# Designing a minibinder against a Roadblock/LC7 protein

The target was a Roadblock/LC7 family protein from Nitrososphaerota, with this sequence: MKLMTAESELLAKEIFDADPQIVHLGLIDLEGNVLLDQSSAASEPTEPDEDRIAFYHQLDVRRHAREHLDEAYGQTDYVHIIREKMQQVILYLPKITVYLTLEKSMTPDEVKAATQKIKFLDSDIMKSGV

The binder, a helical miniprotein of 74 residues, began as: LSENISVPEKKEAAISLKKQAEDFVAENAGNDRAESLKRLAEAMIRHLEHILKVFGNTEKGKKLFFQMLAAAQN

This is the structural model for those sequences.
Amino acid sequence: MKLMTAESELLAKEIFDADPQIVHLGLIDLEGNVLLDQSSAASEPTEPDEDRIAFYHQLDVRRHAREHLDEAYGQTDYVHIIREKMQQVILYLPKITVYLTLEKSMTPDEVKAATQKIKFLDSDIMKSGV
Amino acid sequence: LSENISVPEKKEAAISLKKQAEDFVAENAGNDRAESLKRLAEAMIRHLEHILKVFGNTEKGKKLFFQMLAAAQN
């Protein structure tokens, strides 16, 4: 179940503007609510919506599982998953988890640059996305 | 664990998990690790409830349940 607000839509626009190779965006708050589930204007999802939503909930569980190491190792910055046909990034922000699917051809340097742009977007917008 | 656990049985298991997590936190008040484990248990309960609601007791729902357990182990 996804939830859309004007603030989530503004944040989505800024995230897609970070790099044109961003294909799909999910926003999940720290209570496990899916705030947004949206493809770029040039793209359509290739997987069933319910499989993607189930994956968001797995991301929420995995984020909380990793928190027990935060004192020893610091907080997780982002997770980069390289797949045969595409790439994924999960960014752990203070009030929200950002999920991206990315073009297969996007380079590691481009992925890092996009995540840094997103990480440093206006923090009030990121907090308001919940 | 039975592959054919019914929806009411899964809900009862989620309630029991929540109570166990709450009791653990109460017994370990002020322990940061206990609080982190409570947050994890709460996330697992939310996702179990969603799996049951959306996928029910189907083969896909069972698979997602075990994937959630694997995700909780990092």

The site on the target was a mostly helical surface running from E50 to H68, together with a loop spanning L30 to G32. It mixed charged and polar side chains with a few nonpolar ones, including A54, V61 and A65.

All structures and binding effects described here were computed, not measured. The starting design had no reliably predicted position on the target. Each variant was made from, and compared with, the best design so far, called the template.

## L40M, L64I and A71L

Carrying L40M, L64I and A71L, the binder was predicted to bind less well than the starting template. The swaps reshaped nonpolar side chains at position 40 in helix 2 and positions 64 and 71 in helix 3. Neither design could be placed reliably, so contacts offered no explanation.

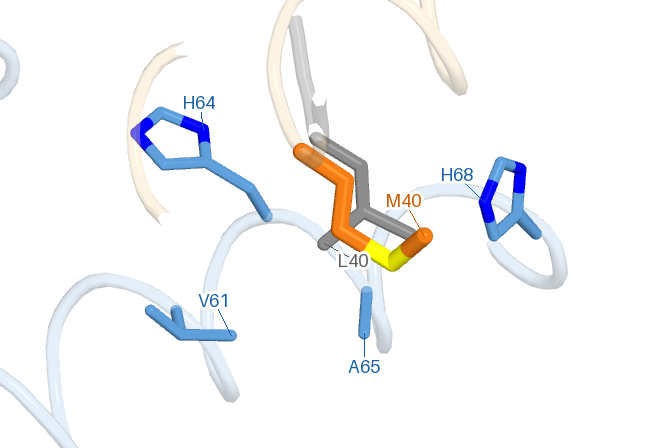
L40M is shown near target V61, H64, A65 and H68, with the old side chain gray, the new one orange and target residues blue. Only one of the repeated predictions is pictured each time, with dashes for its possible hydrogen bonds; the text follows the consensus of the predictions, so the two can differ.

## R39K and E42R

The R39K and E42R variant bound more tightly in the prediction and became the template. The binder now took a defined position, with K39 in helix 2 resting against target H64. R42 found no lasting partner, although replacing an acid with a base may have suited a site containing several acids. Neither swap was tested alone.

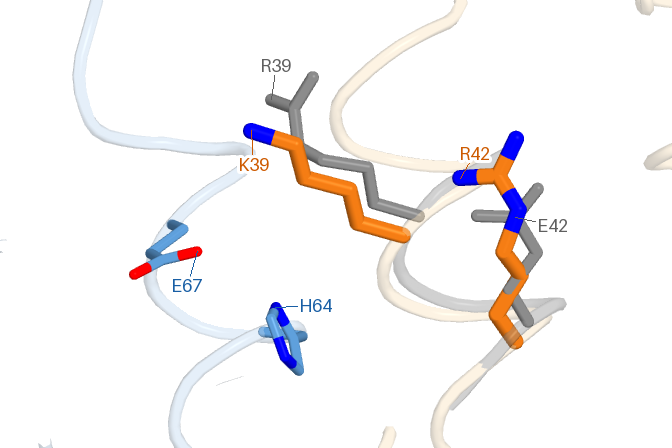
R39K and E42R are shown with target H64 and E67.

## R46M, H47Y and F55M

When the binder carried R46M, H47Y and F55M, all in helix 2, its predicted affinity fell. R46 had formed a salt bridge with target D60 and a hydrogen bond to the backbone of target E31, neither of which methionine could replace. H47 had nestled among target A54, H57, Q58 and V61, and F55 had lain against target E50. The variant's placement was uncertain.

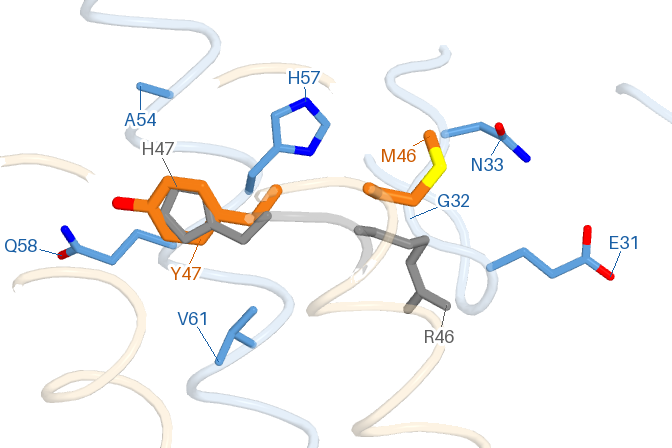
R46M and H47Y appear beside target E31, G32, A54, H57, Q58 and V61.

## Q67S and A71G

In the presence of Q67S and A71G, modelled binding was greatly diminished. In helix 3, Q67 had grazed target Q58 and A71 had sat against target R62. No dependable complex emerged, perhaps because both side chains shrank and glycine tends to loosen a helix.

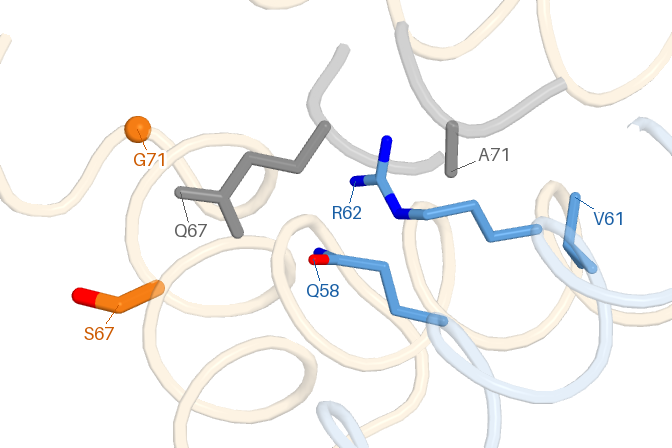
A71G and Q67S are overlaid on the template's pose, near target Q58, V61 and R62.

## L37Y, A43L, F55Y and A71M

The L37Y, A43L, F55Y and A71M swaps were predicted to hurt binding badly. L37 had lacked a regular partner, but A43 had fitted against target D60, V61 and H64, F55 against E50, and A71 against R62. Enlarging the two alanines may have held the helices off the target, as the variant found no clear position.

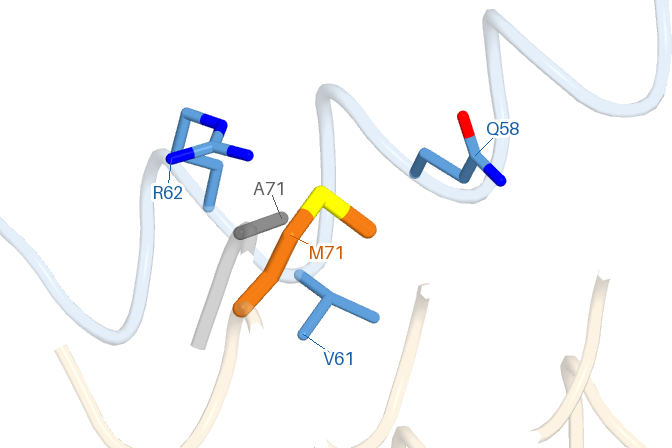
A71M is drawn with target Q58, V61 and R62.

## S36G and A71L

With S36G and A71L, the binder was impaired in computed binding. Glycine gave up a faint contact between helix 2 and target E67. L71 reached target Q58 as well as R62, but binder N74 lost its backbone hydrogen bond to target R66. Wider contact at one position did not guarantee a better interface.

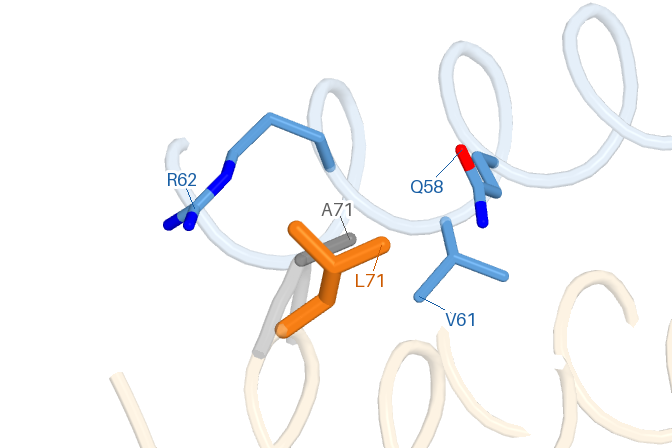
A71L appears beside target Q58, V61 and R62.

## F55H and K60N

The F55H and K60N variant was predicted to bind far less tightly than the template. K60 in helix 3 had made a salt bridge with target D51, which neutral asparagine could not keep. Histidine also put a more polar ring where F55 had met target E50. The binder no longer settled convincingly on the target.

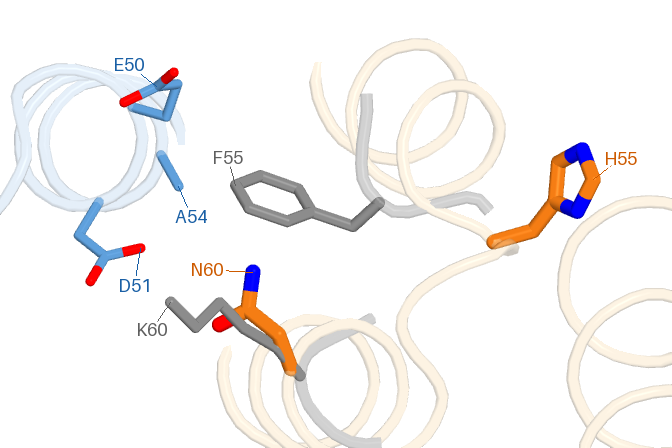
F55H and K60N are laid onto the template's pose beside target E50, D51 and A54.

## L40A, R46K and H47R

Once the binder carried L40A, R46K and H47R, its expected affinity dropped sharply. Alanine removed most of a side chain that had covered target V61, H64 and A65. Lysine kept the charge of R46 but lacked the branched group that probably let it engage target E31 and D60 together. Arginine replaced the compact H47 ring with a long charged chain. No reliable arrangement remained.

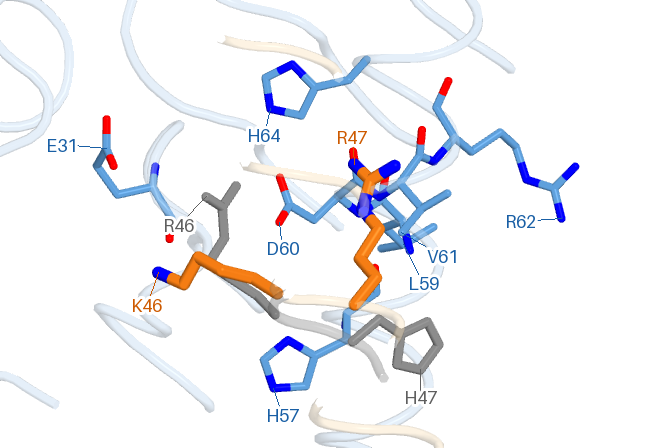
H47R and R46K are superimposed on the template's pose near target E31, H57, D60 and V61.

## K10F, K39R and N74H

With K10F, K39R and N74H present, predicted binding was greatly enhanced, and this variant became the template. The restored R39 stayed against target H64 and added a salt bridge to E67, plausibly through its longer reach. Terminal H74 traded the backbone bond to target R66 for glancing contacts with R62, A65, R66 and H68. F10 in helix 1 had no consistent partner, while binder H50 gained a hydrogen bond to target E50. No single swap could be credited.

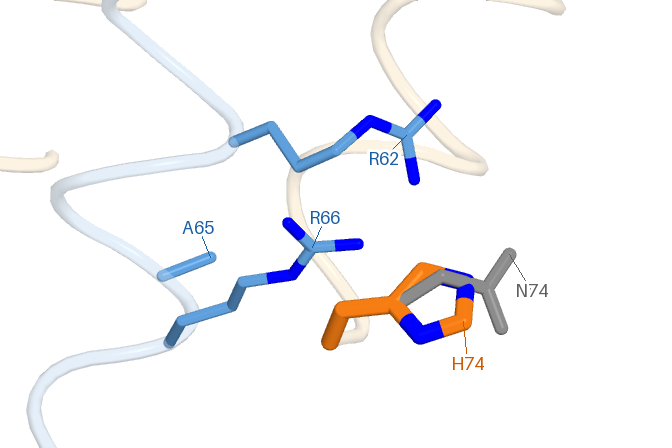
N74H is shown with target R62, A65 and R66.

## R46S, V54K, F55K and Q67L

The R46S, V54K, F55K and Q67L swaps severely hurt modelled binding. Serine was probably too short to link target E31 and D60, and leucine could not keep the hydrogen bond Q67 now made to target Q58. Lysines might have seemed suitable beside target E50, but they replaced the nonpolar packing of V54 and F55. The complex became ill defined.

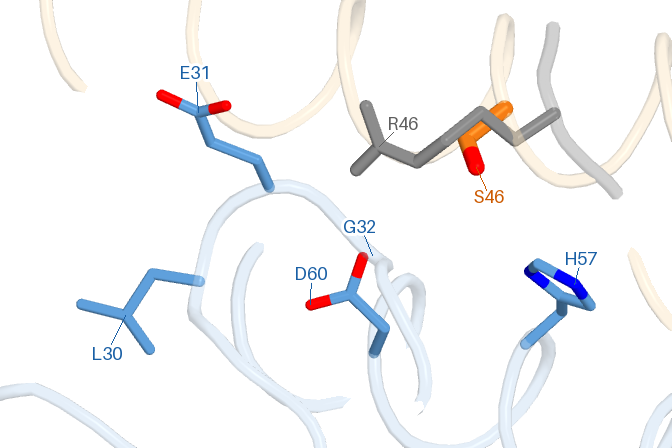
R46S appears with target L30, E31, G32, H57 and D60.

## A43N, M44R, R46Y and A72I

Carrying A43N, M44R, R46Y and A72I, the binder was predicted to be heavily impaired. A43 and M44 had both leaned on target V61, a nonpolar side chain likely to suit asparagine and arginine poorly. Tyrosine removed the charge paired with target D60, whereas A72 had only brushed target V61 and A65. The new contacts could not be modelled reliably.

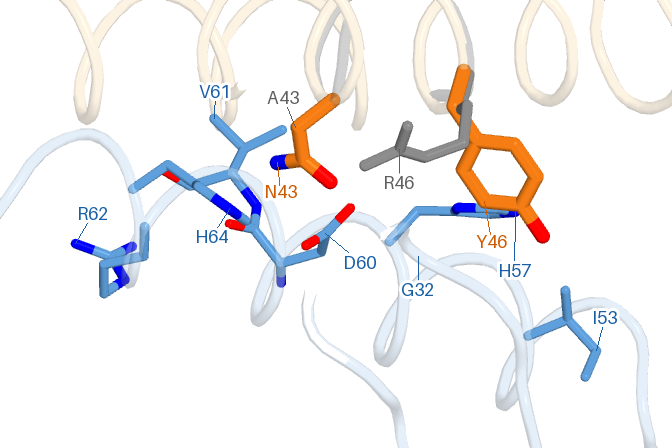
R46Y and A43N are overlaid on the template's pose near target G32, H57, D60, V61 and H64.

## L40Y and H47I

The L40Y and H47I variant was computed to bind much less tightly. Tyrosine brought bulk and a hydroxyl to the position facing target V61, H64 and A65. Branched isoleucine may have fitted poorly where the flat H47 ring had lain among target A54, H57, Q58 and V61. No clear binding position survived.

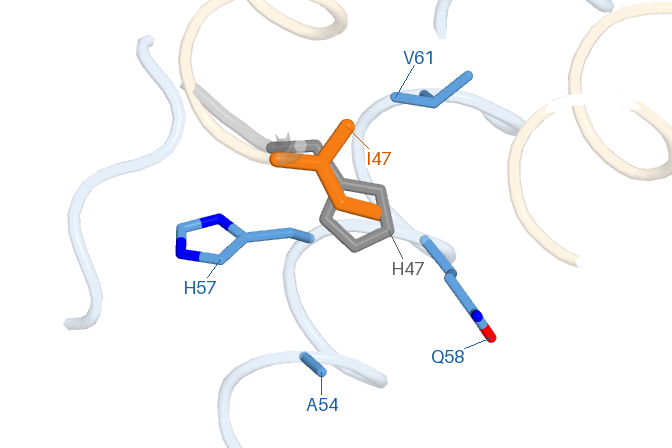
H47I is drawn among target A54, H57, Q58 and V61.

## L40K and A70W

When the binder carried L40K and A70W, its predicted affinity declined. K40 still lay along target H64 and A65, presumably using its hydrocarbon stem, but lost V61. In helix 3, where A70 had made no lasting contact, the large tryptophan only skimmed target R62.

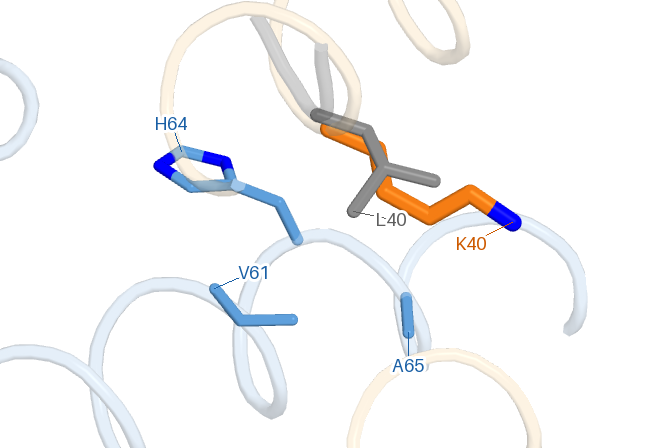
L40K is shown beside target V61, H64 and A65.

## H47Q and F55I

In the presence of H47Q and F55I, computed binding was much diminished. Q47 kept target H57 and Q58 but lost A54 and V61, suggesting that the ring had filled this spot more fully. I55 still met target E50, while the hydrogen bond from binder H50 shifted to the backbone of that glutamate.

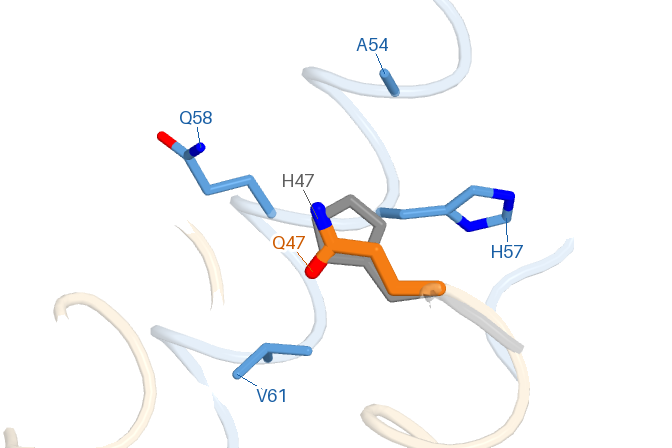
H47Q appears among target A54, H57, Q58 and V61.

## S2N, A21L, E49K and H74W

The S2N, A21L, E49K and H74W swaps helped predicted binding and were carried into the template. N2 in the opening loop, L21 in helix 1 and K49 in helix 2 made no persistent target contact, and W74 only brushed target R62, A65 and R66. Elsewhere, target H68 gained a hydrogen bond from binder S36 and packing from L37, while R46 lost touch with target G32. The benefit may have been indirect, since the swapped residues' own contacts did not explain it.

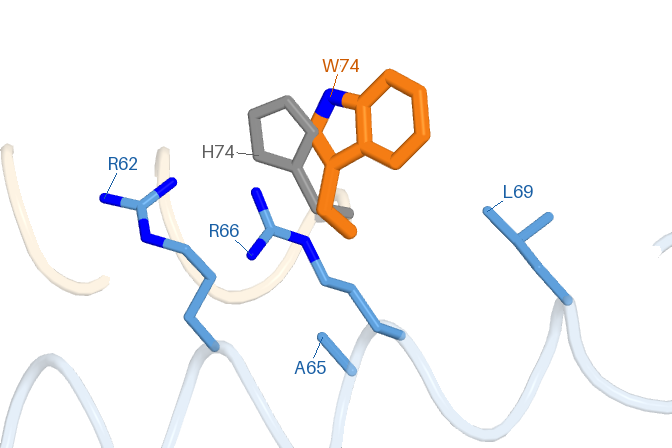
H74W is drawn with target R62, A65, R66 and L69.

## R46N and H47I

With R46N and H47I, the binder was greatly impaired in modelled binding. N46 kept the hydrogen bond to the target E31 backbone but lost the D60 salt bridge, and I47 lost target A54 and V61, as glutamine had. Binder L40 regained target V61, but M68 left it, and S36 and L37 released target H68.

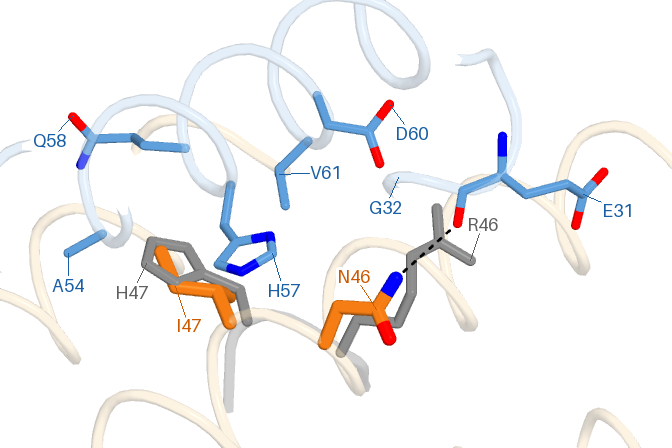
H47I and R46N are shown with target E31, A54, H57, Q58, D60 and V61.

## L37M, A43L, M44R and A71F

The L37M, A43L, M44R and A71F variant was expected to bind far less tightly. L37 had rested on target H68, A43 on D60 and V61, M44 on V61, and A71 on R62. Crowding at the alanines and a charge beside target V61 were plausible causes, but the variant's placement was too uncertain to tell.

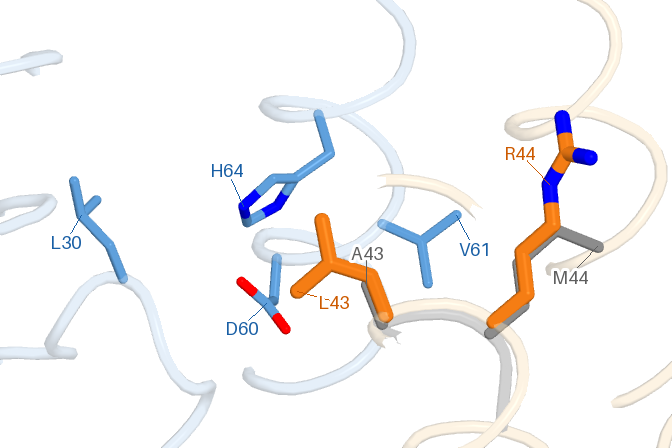
A43L and M44R are laid onto the template's pose near target L30, D60, V61 and H64.

## R46D, M68Q and A71L

Once the binder carried R46D, M68Q and A71L, its computed affinity fell steeply. D46 lost the bonds to target E31 and D60, and those acids probably repelled it. Polar Q68 only grazed target V61, where methionine had packed. L71 again added target Q58, but H47 lost target V61, and S36 and L37 parted from target H68.

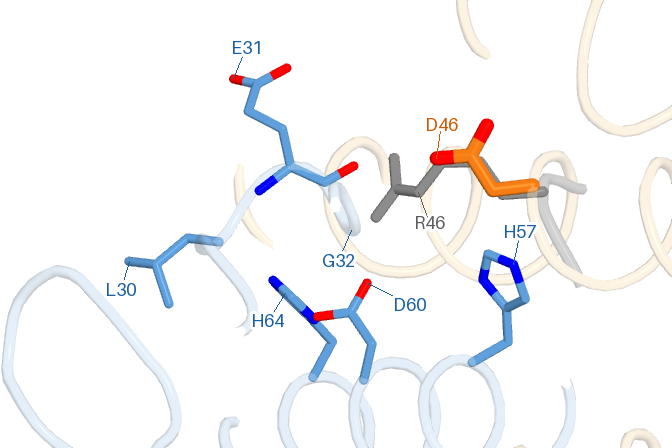
R46D appears with target E31, G32, H57 and D60.

## L37G, L40F, L64V and A71I

With L37G, L40F, L64V and A71I present, predicted binding was strongly diminished. G37 lost target H68, and the shorter V64 only skimmed target A54 and Q58, where leucine had sat firmly on A54. F40 and I71 both reached target V61, possibly displacing binder M68, which lost it. R46 and F55 gained some packing, but the hydrogen bonds from S36 and H50 disappeared at opposite ends of the site.

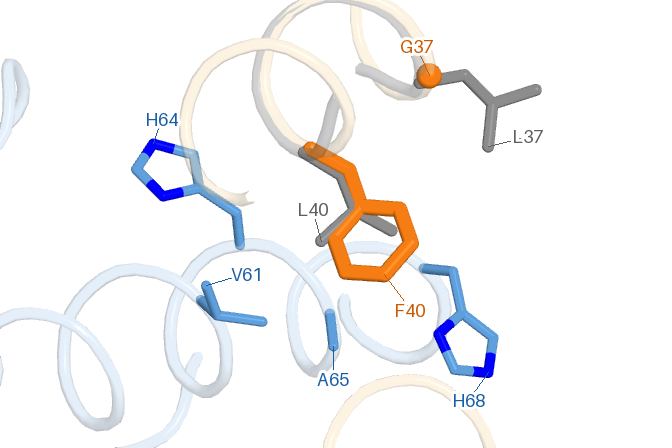
L40F and L37G are shown with target V61, H64, A65 and H68.

## The final design

The best design was the S2N, A21L, E49K and H74W variant: LNENISVPEFKEAAISLKKQLEDFVAENAGNDRAESLKRLARAMIRHLKHILKVFGNTEKGKKLFFQMLAAAQW

It differed from the start by S2N, K10F, A21L, E42R, E49K and N74W, and was predicted to bind far better, through a well-defined interface.

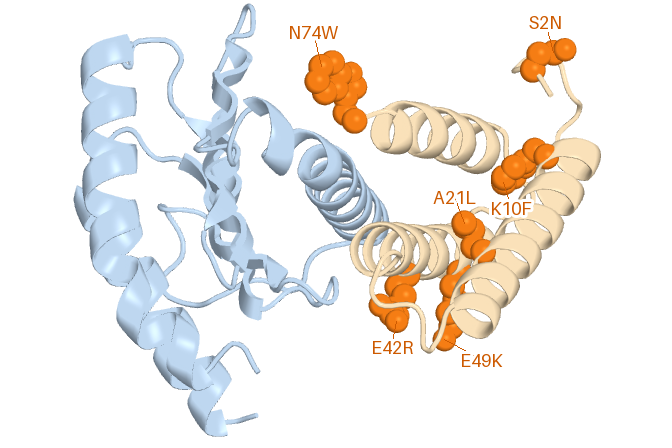
The final complex is shown with the target pale blue, the binder pale orange and side chains that differ from the start as orange spheres.

## What the target wanted

The predictions favored an interface carried by binder helices 2 and 3. At its center were an arginine at 46, linking target E31 and D60, and a histidine at 47, fitting among target A54, H57, Q58 and V61. Around them, the models favored alanines at 43 and 71 and larger nonpolar side chains at L40, M44, L64 and M68.

Toward the edges, binder R39 and K60 paired with target E67 and D51 respectively, and Q67 hydrogen-bonded to target Q58. Binder H50, V54 and F55 gathered around target E50, while S36 and L37 held target H68.

The predictions argued against replacing R46 or H47, enlarging the interface alanines, putting glycine in the helices, or swapping the nonpolar residues around target V61 for polar ones. Because swaps always came in groups, these preferences remained inferences from recurring patterns.